The site on this SPOR domain-containing protein from Desulfovibrionales mixes greasy side chains, exposed backbone and charges of both signs. A nanobody must cover the nonpolar surface while replacing the water it strips from polar groups. All structures here are generated by models, and the effects on binding are predicted from them, not measured.

Target: MHEKEAAGPGWWVLAQGGVLDESDFTAREAAREALLERVRRAGILVGENVWVWDLSGRAQLVLTTLPTLERARKLAQRLREKGLAIVVRREMPEGPTRR

Starting nanobody: QVQLVESGGGSVQAGGSLRLSCAASGSTLSDYTVGWFRQAPGKEREGVAALNPRGGRTYYANSVKGRFTVSLDNAKNTVYLQMNSLKPEDTALYYCAALRLRYSNIIIAELFQYWGQGTQVTVSA

Folding the sequences together gives this model.
Amino acid sequence: MHEKEAAGPGWWVLAQGGVLDESDFTAREAAREALLERVRRAGILVGENVWVWDLSGRAQLVLTTLPTLERARKLAQRLREKGLAIVVRREMPEGPTRR
Amino acid sequence: QVQLVESGGGSVQAGGSLRLSCAASGSTLSDYTVGWFRQAPGKEREGVAALNPRGGRTYYANSVKGRFTVSLDNAKNTVYLQMNSLKPEDTALYYCAALRLRYSNIIIAELFQYWGQGTQVTVSA
């Protein structure tokens, strides 16, 4: 029995890091690299660096997109137990991403 | 739904090489992201390398990049982990695991549903 793929946007599981200084690209790079290192130190392999820059103003790395909120919250709980700051929210439509 | 059997573990001296195999039955691995995980005594199970056959994306822990290579042989329904330049800190029980998801940017044990039995790799100084 095949699992039917959900229609519409899924649920992002995001790792959250430090503040992104709007005026300093080098500081933003450092914040993002620090977050990547924390994720890797928790024993998690990351494929692409897929970043979200939203109203939080913080470094946010997309870890995975899950079809239901229940699954996303379960994973988030496990990741928080590994010491990561995690945000779960609806996937946003694709569009230009600020650097 | 898929059964995974690892082989190829053993003991080697530092600097040596081993090739681990993960043979699958029950389903074709081309439908799955396949990951290699390892667990050393007193440590949590960690992702080592993985391959998503869609698009051919590979994943490597920083500690093994350039030394380990994951690959898939579709005809044999088998995933390999070629481990070169082995170090004592690579000593661990190595597991093959499989995951079917539409999309994931990460490899973490908690997402994987099917697991092999594990094969021991021991690297002496």
């Amino acid at each position: 029995m095949h699992e039917k793929e959900a229609a519409g946007p899924g649920w992002w599981v995001l790792a959250q890091g430090g503040v992104l200084d709007e005026s300093d690209f080098t500081a933003r790079e450092a914040a993002r690299e620090a977050l990547l290192e924390r994720v890797r130190r928790a024993g998690i392999l990351v494929g692409e660096n897929v970043w979200v820059w939203d109203l939080s103003g913080r470094a946010q790395l997309v870890l995975t997109t899950l079809p239901t909120l229940e699954r996303a919250r379960k994973l988030a709980q496990r990741l928080r137990e590994k010491g990561l700051a995690i945000v779960v929210r609806r996937e946003m439509p694709e569009g230009p991403t600020r650097r | 739904q898929v059964q995974l059997v690892e082989s190829g573990g053993g003991s080697v001296q530092a600097g040596g090489s081993l090739r681990l195999s993960c043979a699958a039955s029950g389903s074709t691995l081309s439908d799955y992201t396949v990951g290699w995980f390892r667990q050393a005594p007193g440590k949590e199970r960690e992702g080592v390398a993985a391959l998503n056959p869609r698009g051919g994306r590979t994943y490597y822990a920083n500690s093994v990049k350039g030394r380990f290579t994951v690959s898939l042989d579709n005809a044999k329904n088998t995933v390999y982990l070629q481990m070169n330049s082995l170090k004592p800190e690579d000593t661990a029980l190595y597991y093959c695991a499989a995951l079917r998801l539409r999309y994931s940017n990460i490899i973490i044990a908690e997402l994987f549903q099917y697991w092999g039995q594990g094969t021991q790799v021991t690297v002496s100084a």

Numbering is sequential along each chain, not by an antibody scheme. Changes are always in the binder, and target residues are marked as such. Each mutant is made from, and compared with, the best design so far, the incumbent.

## Mutant 1

Problem: What do Y59A in CDR2 and R102E and I107Y in CDR3 do?

Solution: The mutant is expected to be a weaker binder. Y59 lies against target L45, V46 and G47, a patch that alanine hardly reaches. Y107 keeps the backbone bond to target L45, and position 102 contributes little either way. Lost packing is a plausible cause, though no change is isolated.

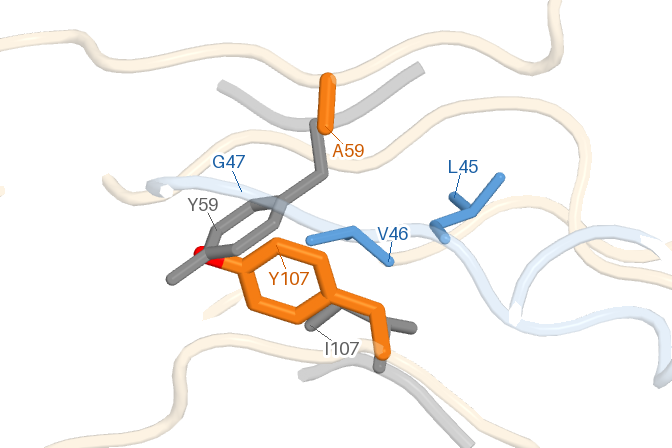
I107Y and Y59A near target L45, V46 and G47, with old side chains gray, new ones orange and target residues blue. Dashes in these pictures mark polar contacts in a single prediction; the text counts only contacts that most of the models share.

## Mutant 2

Problem: How does I107V fare alone?

Solution: Predicted binding is essentially unchanged, and the incumbent stays. Both residues touch target L45 and pair with its backbone, so isoleucine's extra carbon seems dispensable.

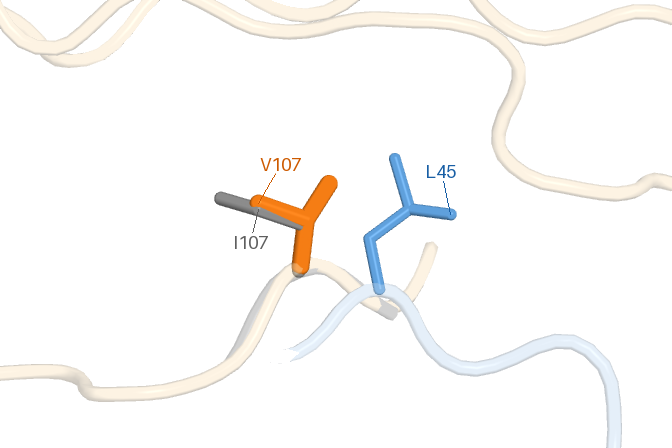
I107V beside target L45.

## Mutant 3

Problem: What follows from R100S, E110K and L111T in CDR3?

Solution: They are predicted to impair binding severely, and no reliable pose emerges. R100 has no stable partner, but E110 pairs with target K82 and L111 touches target L75. A lysine facing positive charges and a less greasy threonine could both hurt.

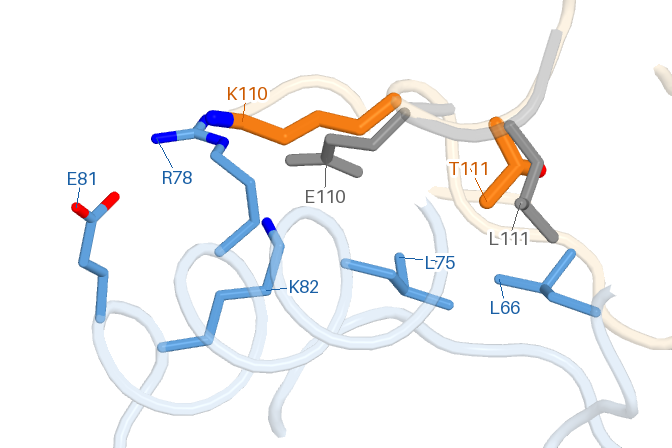
E110K and L111T overlaid on the earlier pose, with target L75, R78 and K82.

## Mutant 4

Problem: What happens with E110D?

Solution: It outperforms in silico and becomes the incumbent. The shorter acid still rests against target R78 but now forms its salt bridge there instead of with target K82. It may hold the charge in a better position.

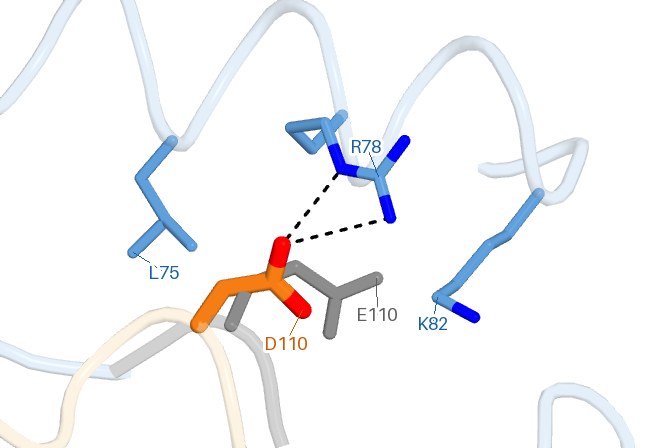
E110D with target R78 and K82.

## Mutant 5

Problem: How do Y103T and D110W in CDR3 compare?

Solution: The mutant underperforms badly in silico, with no dependable pose. Threonine probably cannot replace the ring of Y103 against target V50, V62 and T64, and tryptophan cannot form the salt bridge to target R78. Either loss could matter.

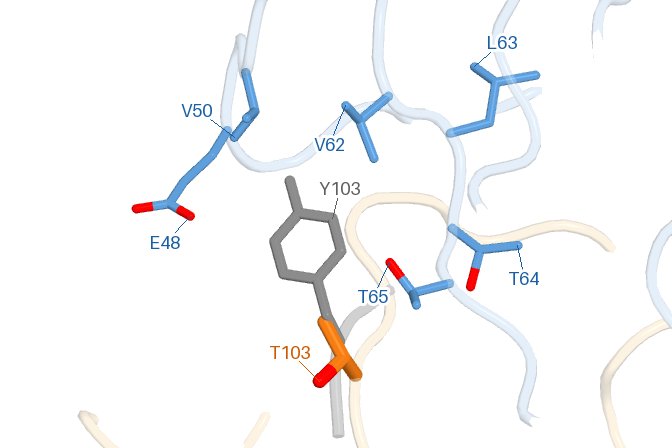
Y103T near target V50, V62 and T64.

## Mutant 6

Problem: What is the effect of Y59F, L101Y and R102Y?

Solution: They are predicted to impair binding. F59 keeps only target G47 from its former patch, Y101 leaves target L66, and Y102 gives up the incumbent's salt bridge to target E91. Y103 also loses target V50 and V62, so the cost may be shared.

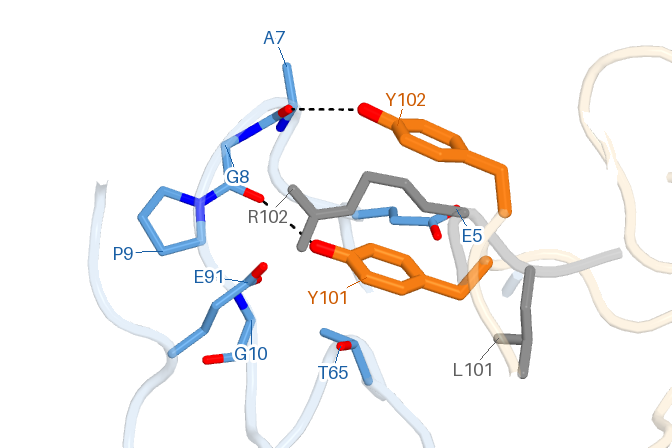
R102Y and L101Y near target E5, T65 and E91.

## Mutant 7

Problem: What do L99K, L101V and S104N in CDR3 do?

Solution: This is expected to be a much weaker binder. N104 keeps serine's hydrogen bond to target T64, but K99 and V101 find no stable partners. The pose shifts, taking Y103 off target V50 and V62 and R102 off target E91, which suggests a disturbed loop.

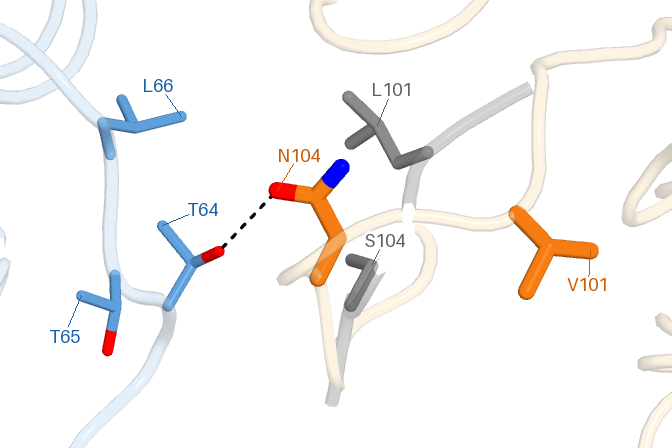
L101V and S104N near target T64 and L66, with the old binder overlaid on the new pose.

## Mutant 8

Problem: How does I106R in CDR3 fare?

Solution: It underperforms in silico. Isoleucine nestles against target I44 and L63 and pairs with the latter's backbone. Arginine loses I44 and that pairing, bonding instead to target E48 and N49. The pose shifts, and the salt bridges of R57 and R102 break. A long, charged chain seems ill suited to this greasy spot.

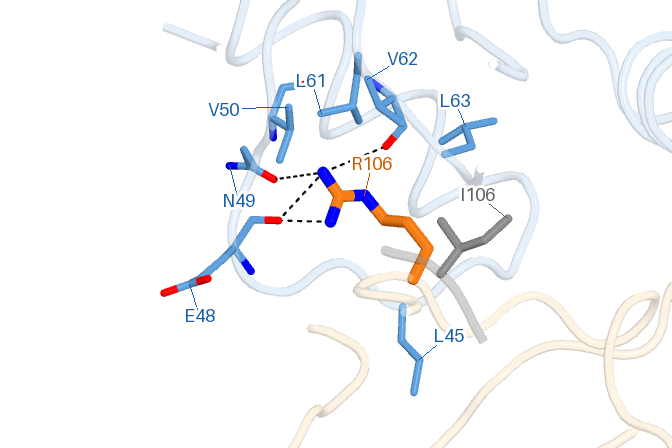
I106R with target E48, N49 and L63.

## Mutant 9

Problem: What does Y103D do?

Solution: It is predicted to impair binding. Tyrosine covers target V50, V62 and T64 and makes backbone bonds with target T64 and T65, whereas aspartate holds no lasting contact. A small charged group is probably a poor cover for these valines.

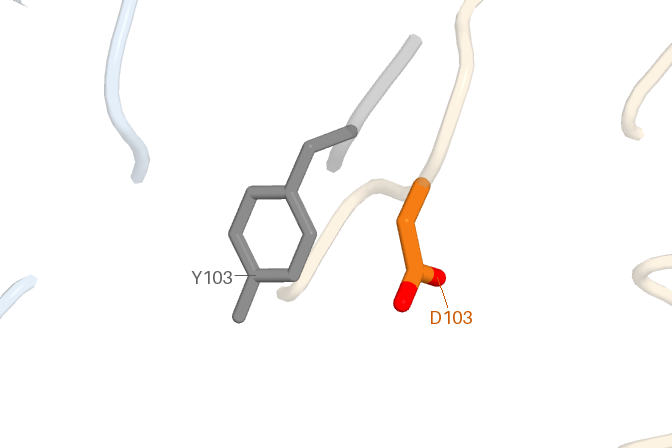
Y103D, with the old binder overlaid on the new pose and no target residue near enough to draw.

## Mutant 10

Problem: What results from N105V in CDR3?

Solution: The mutant is expected to be a far weaker binder. N105 pairs its backbone with target G47 and L63 and makes further bonds to the target backbone at G47, E48 and V62. Valine loses all of these, and the pose shifts. Branching next to the backbone may obstruct the conformation needed here.

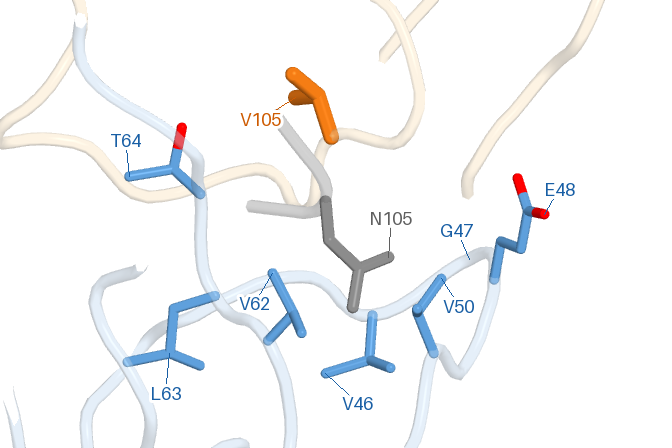
N105V among target G47, E48, V62 and L63.

## Mutant 11

Problem: How do R102W, N105Y and I107T act together?

Solution: They underperform by a wide margin in silico. Y105 keeps the backbone pairing but loses asparagine's additional hydrogen bonds. W102 trades the salt bridge for contact with target P67, while T107 still holds target L45. R57, Y59 and L101 each lose packing, perhaps because the new rings crowd the interface.

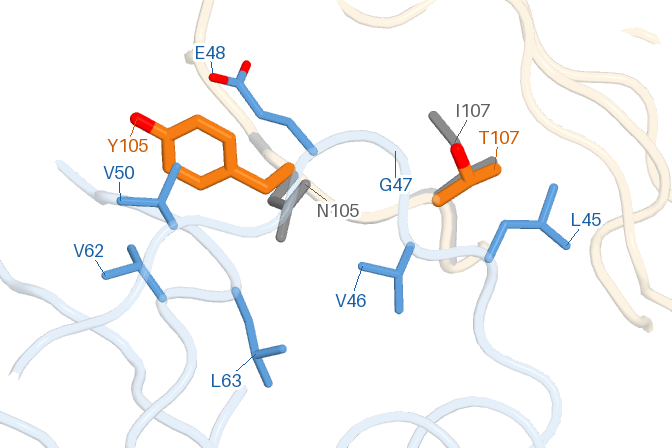
N105Y and I107T near target L45, G47, E48 and L63.

## Mutant 12

Problem: What about N105G with I107V?

Solution: This mutant is expected to be a stronger binder, and both changes are carried forward. G105 pairs with the target backbone at G47, E48 and L63, while V107 still holds target L45. Since I107V alone was neutral earlier, glycine is the likelier cause. Its flexibility and small size may let the backbones fit closely.

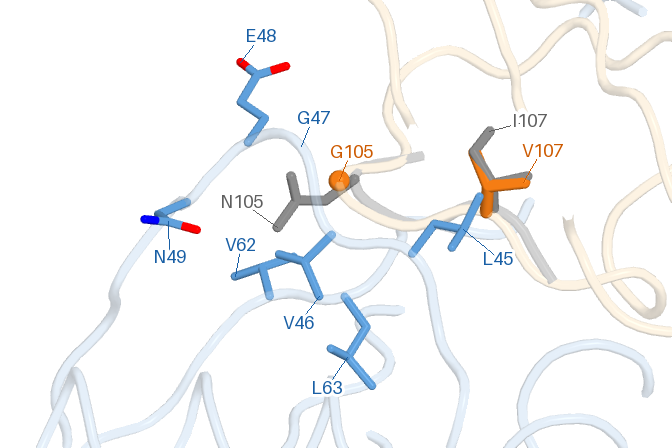
N105G and I107V with target L45, G47, E48 and L63.

## Mutant 13

Problem: What comes of Y59M, R102Y and L111D?

Solution: They are predicted to impair binding, and the pose is different. M59 keeps only target L45, and Y102 loses target E91. D111 gains a salt bridge to target R78 but abandons leucine's packing against target T64, L66 and L75, probably a poor exchange.

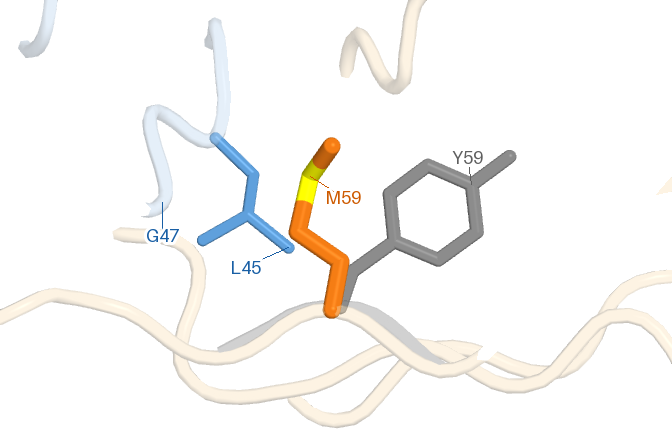
Y59M near target L45 and G47, with the old binder overlaid on the new pose.

## Mutant 14

Problem: What do L101V, S104T and I106T do?

Solution: The mutant outperforms in silico and becomes the incumbent. Both threonines hydrogen-bond to the backbone of target L63, and T106 retains the packing against target I44 and L63. In a shifted pose, I108 gains target L63 and D110 bridges to target K82. These gains apparently outweigh losses such as position 101's contact with target L66 and R102's with target E91, though no single change can be credited.

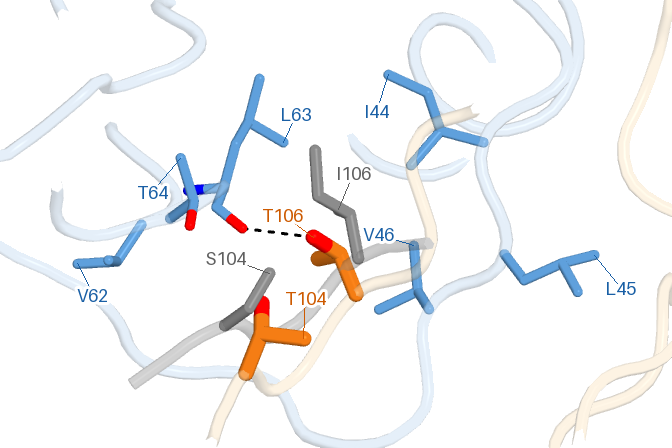
I106T and S104T with target I44, L63 and T64.

## Mutant 15

Problem: How do Y59F and L111I fare?

Solution: They are predicted to impair binding greatly. F59 touches target L45 and G47 just as tyrosine does, and I111 keeps target T64 and L75 but loses target L66. Leucine's shape or tyrosine's hydroxyl may matter, but the contacts do not explain so large a drop.

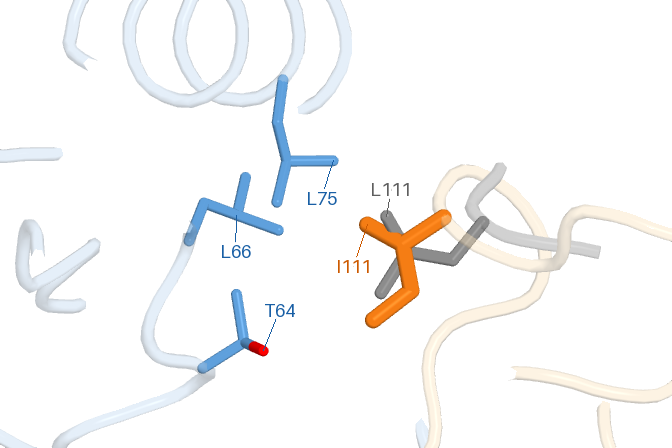
L111I with target T64, L66 and L75.

## Mutant 16

Problem: What follows from A50E in CDR2 with G105Y and I108F in CDR3?

Solution: This is expected to be a much weaker binder. E50 finds no partner. Y105 keeps its backbone bonds and adds packing on target E48, V50 and V62, while F108 trades target L63 for L79. The pose shifts and L111 leaves target L75, so added bulk may be displacing the loop.

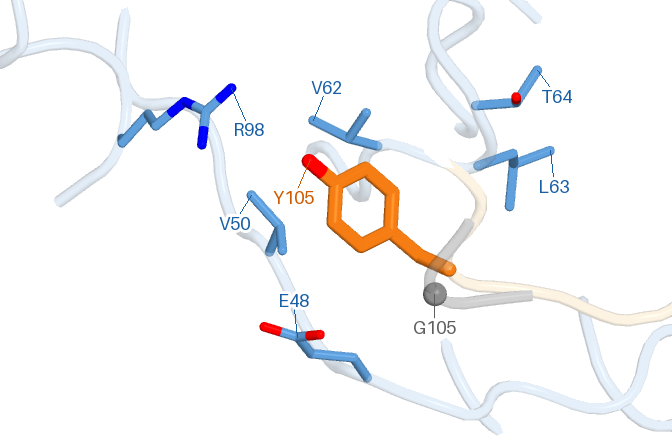
G105Y near target E48, V50 and V62.

## Mutant 17

Problem: What does I108M do alone?

Solution: It underperforms in silico. Methionine keeps isoleucine's contacts with target I44, L63 and L75 and adds target L79, so lost contacts are not the explanation. Its more flexible chain may cost more to fix in place.

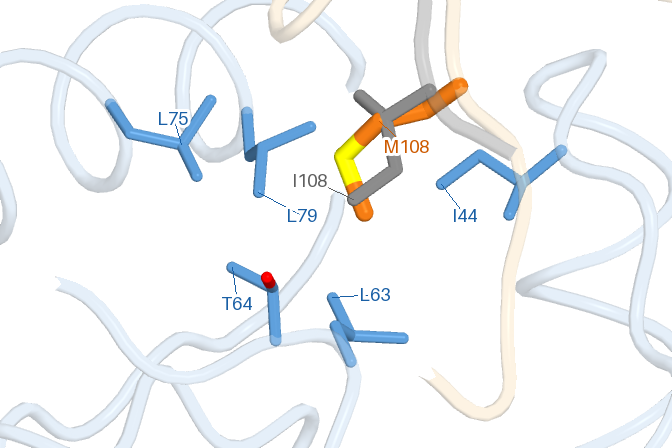
I108M among target I44, L63, L75 and L79.

## What the target asks of a binder

The best design is mutant 14, which carries L101V, S104T, N105G, I106T, I107V and E110D. It is expected to be a far stronger binder than the start, and its modelled interface is confident.

Final nanobody: QVQLVESGGGSVQAGGSLRLSCAASGSTLSDYTVGWFRQAPGKEREGVAALNPRGGRTYYANSVKGRFTVSLDNAKNTVYLQMNSLKPEDTALYYCAALRVRYTGTVIADLFQYWGQGTQVTVSA

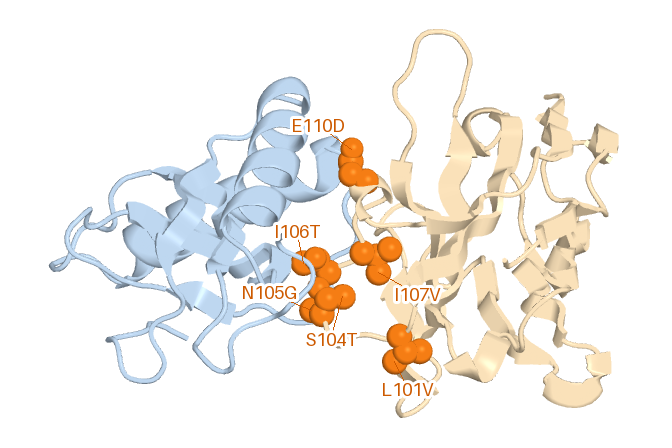
The final complex, with the target pale blue, the binder pale orange and side chains that differ from the start as orange spheres.

The predictions favor a CDR3 whose positions 104 to 107 hydrogen-bond to the target backbone at L45, G47, E48 and L63. That stretch does best with compact residues: glycine at 105, threonines at 104 and 106, and valine or isoleucine at 107. Beside it, I108 and L111 cover the nonpolar surface around target I44, L63, L66 and L75, and aspartate at 110 meets target R78 and K82. In CDR2, Y59 rests on target L45 and G47, and R57 pairs with target E48. Tyrosine is also preferred at 103, although it is not among the final design's main contacts.

The predictions disfavor valine at 105, arginine at 106, aspartate at 103 and methionine at 108. With less certainty, since these came in combinations, they also argue against a ring at 105, losing the acid at 110, and replacing Y59 or L111.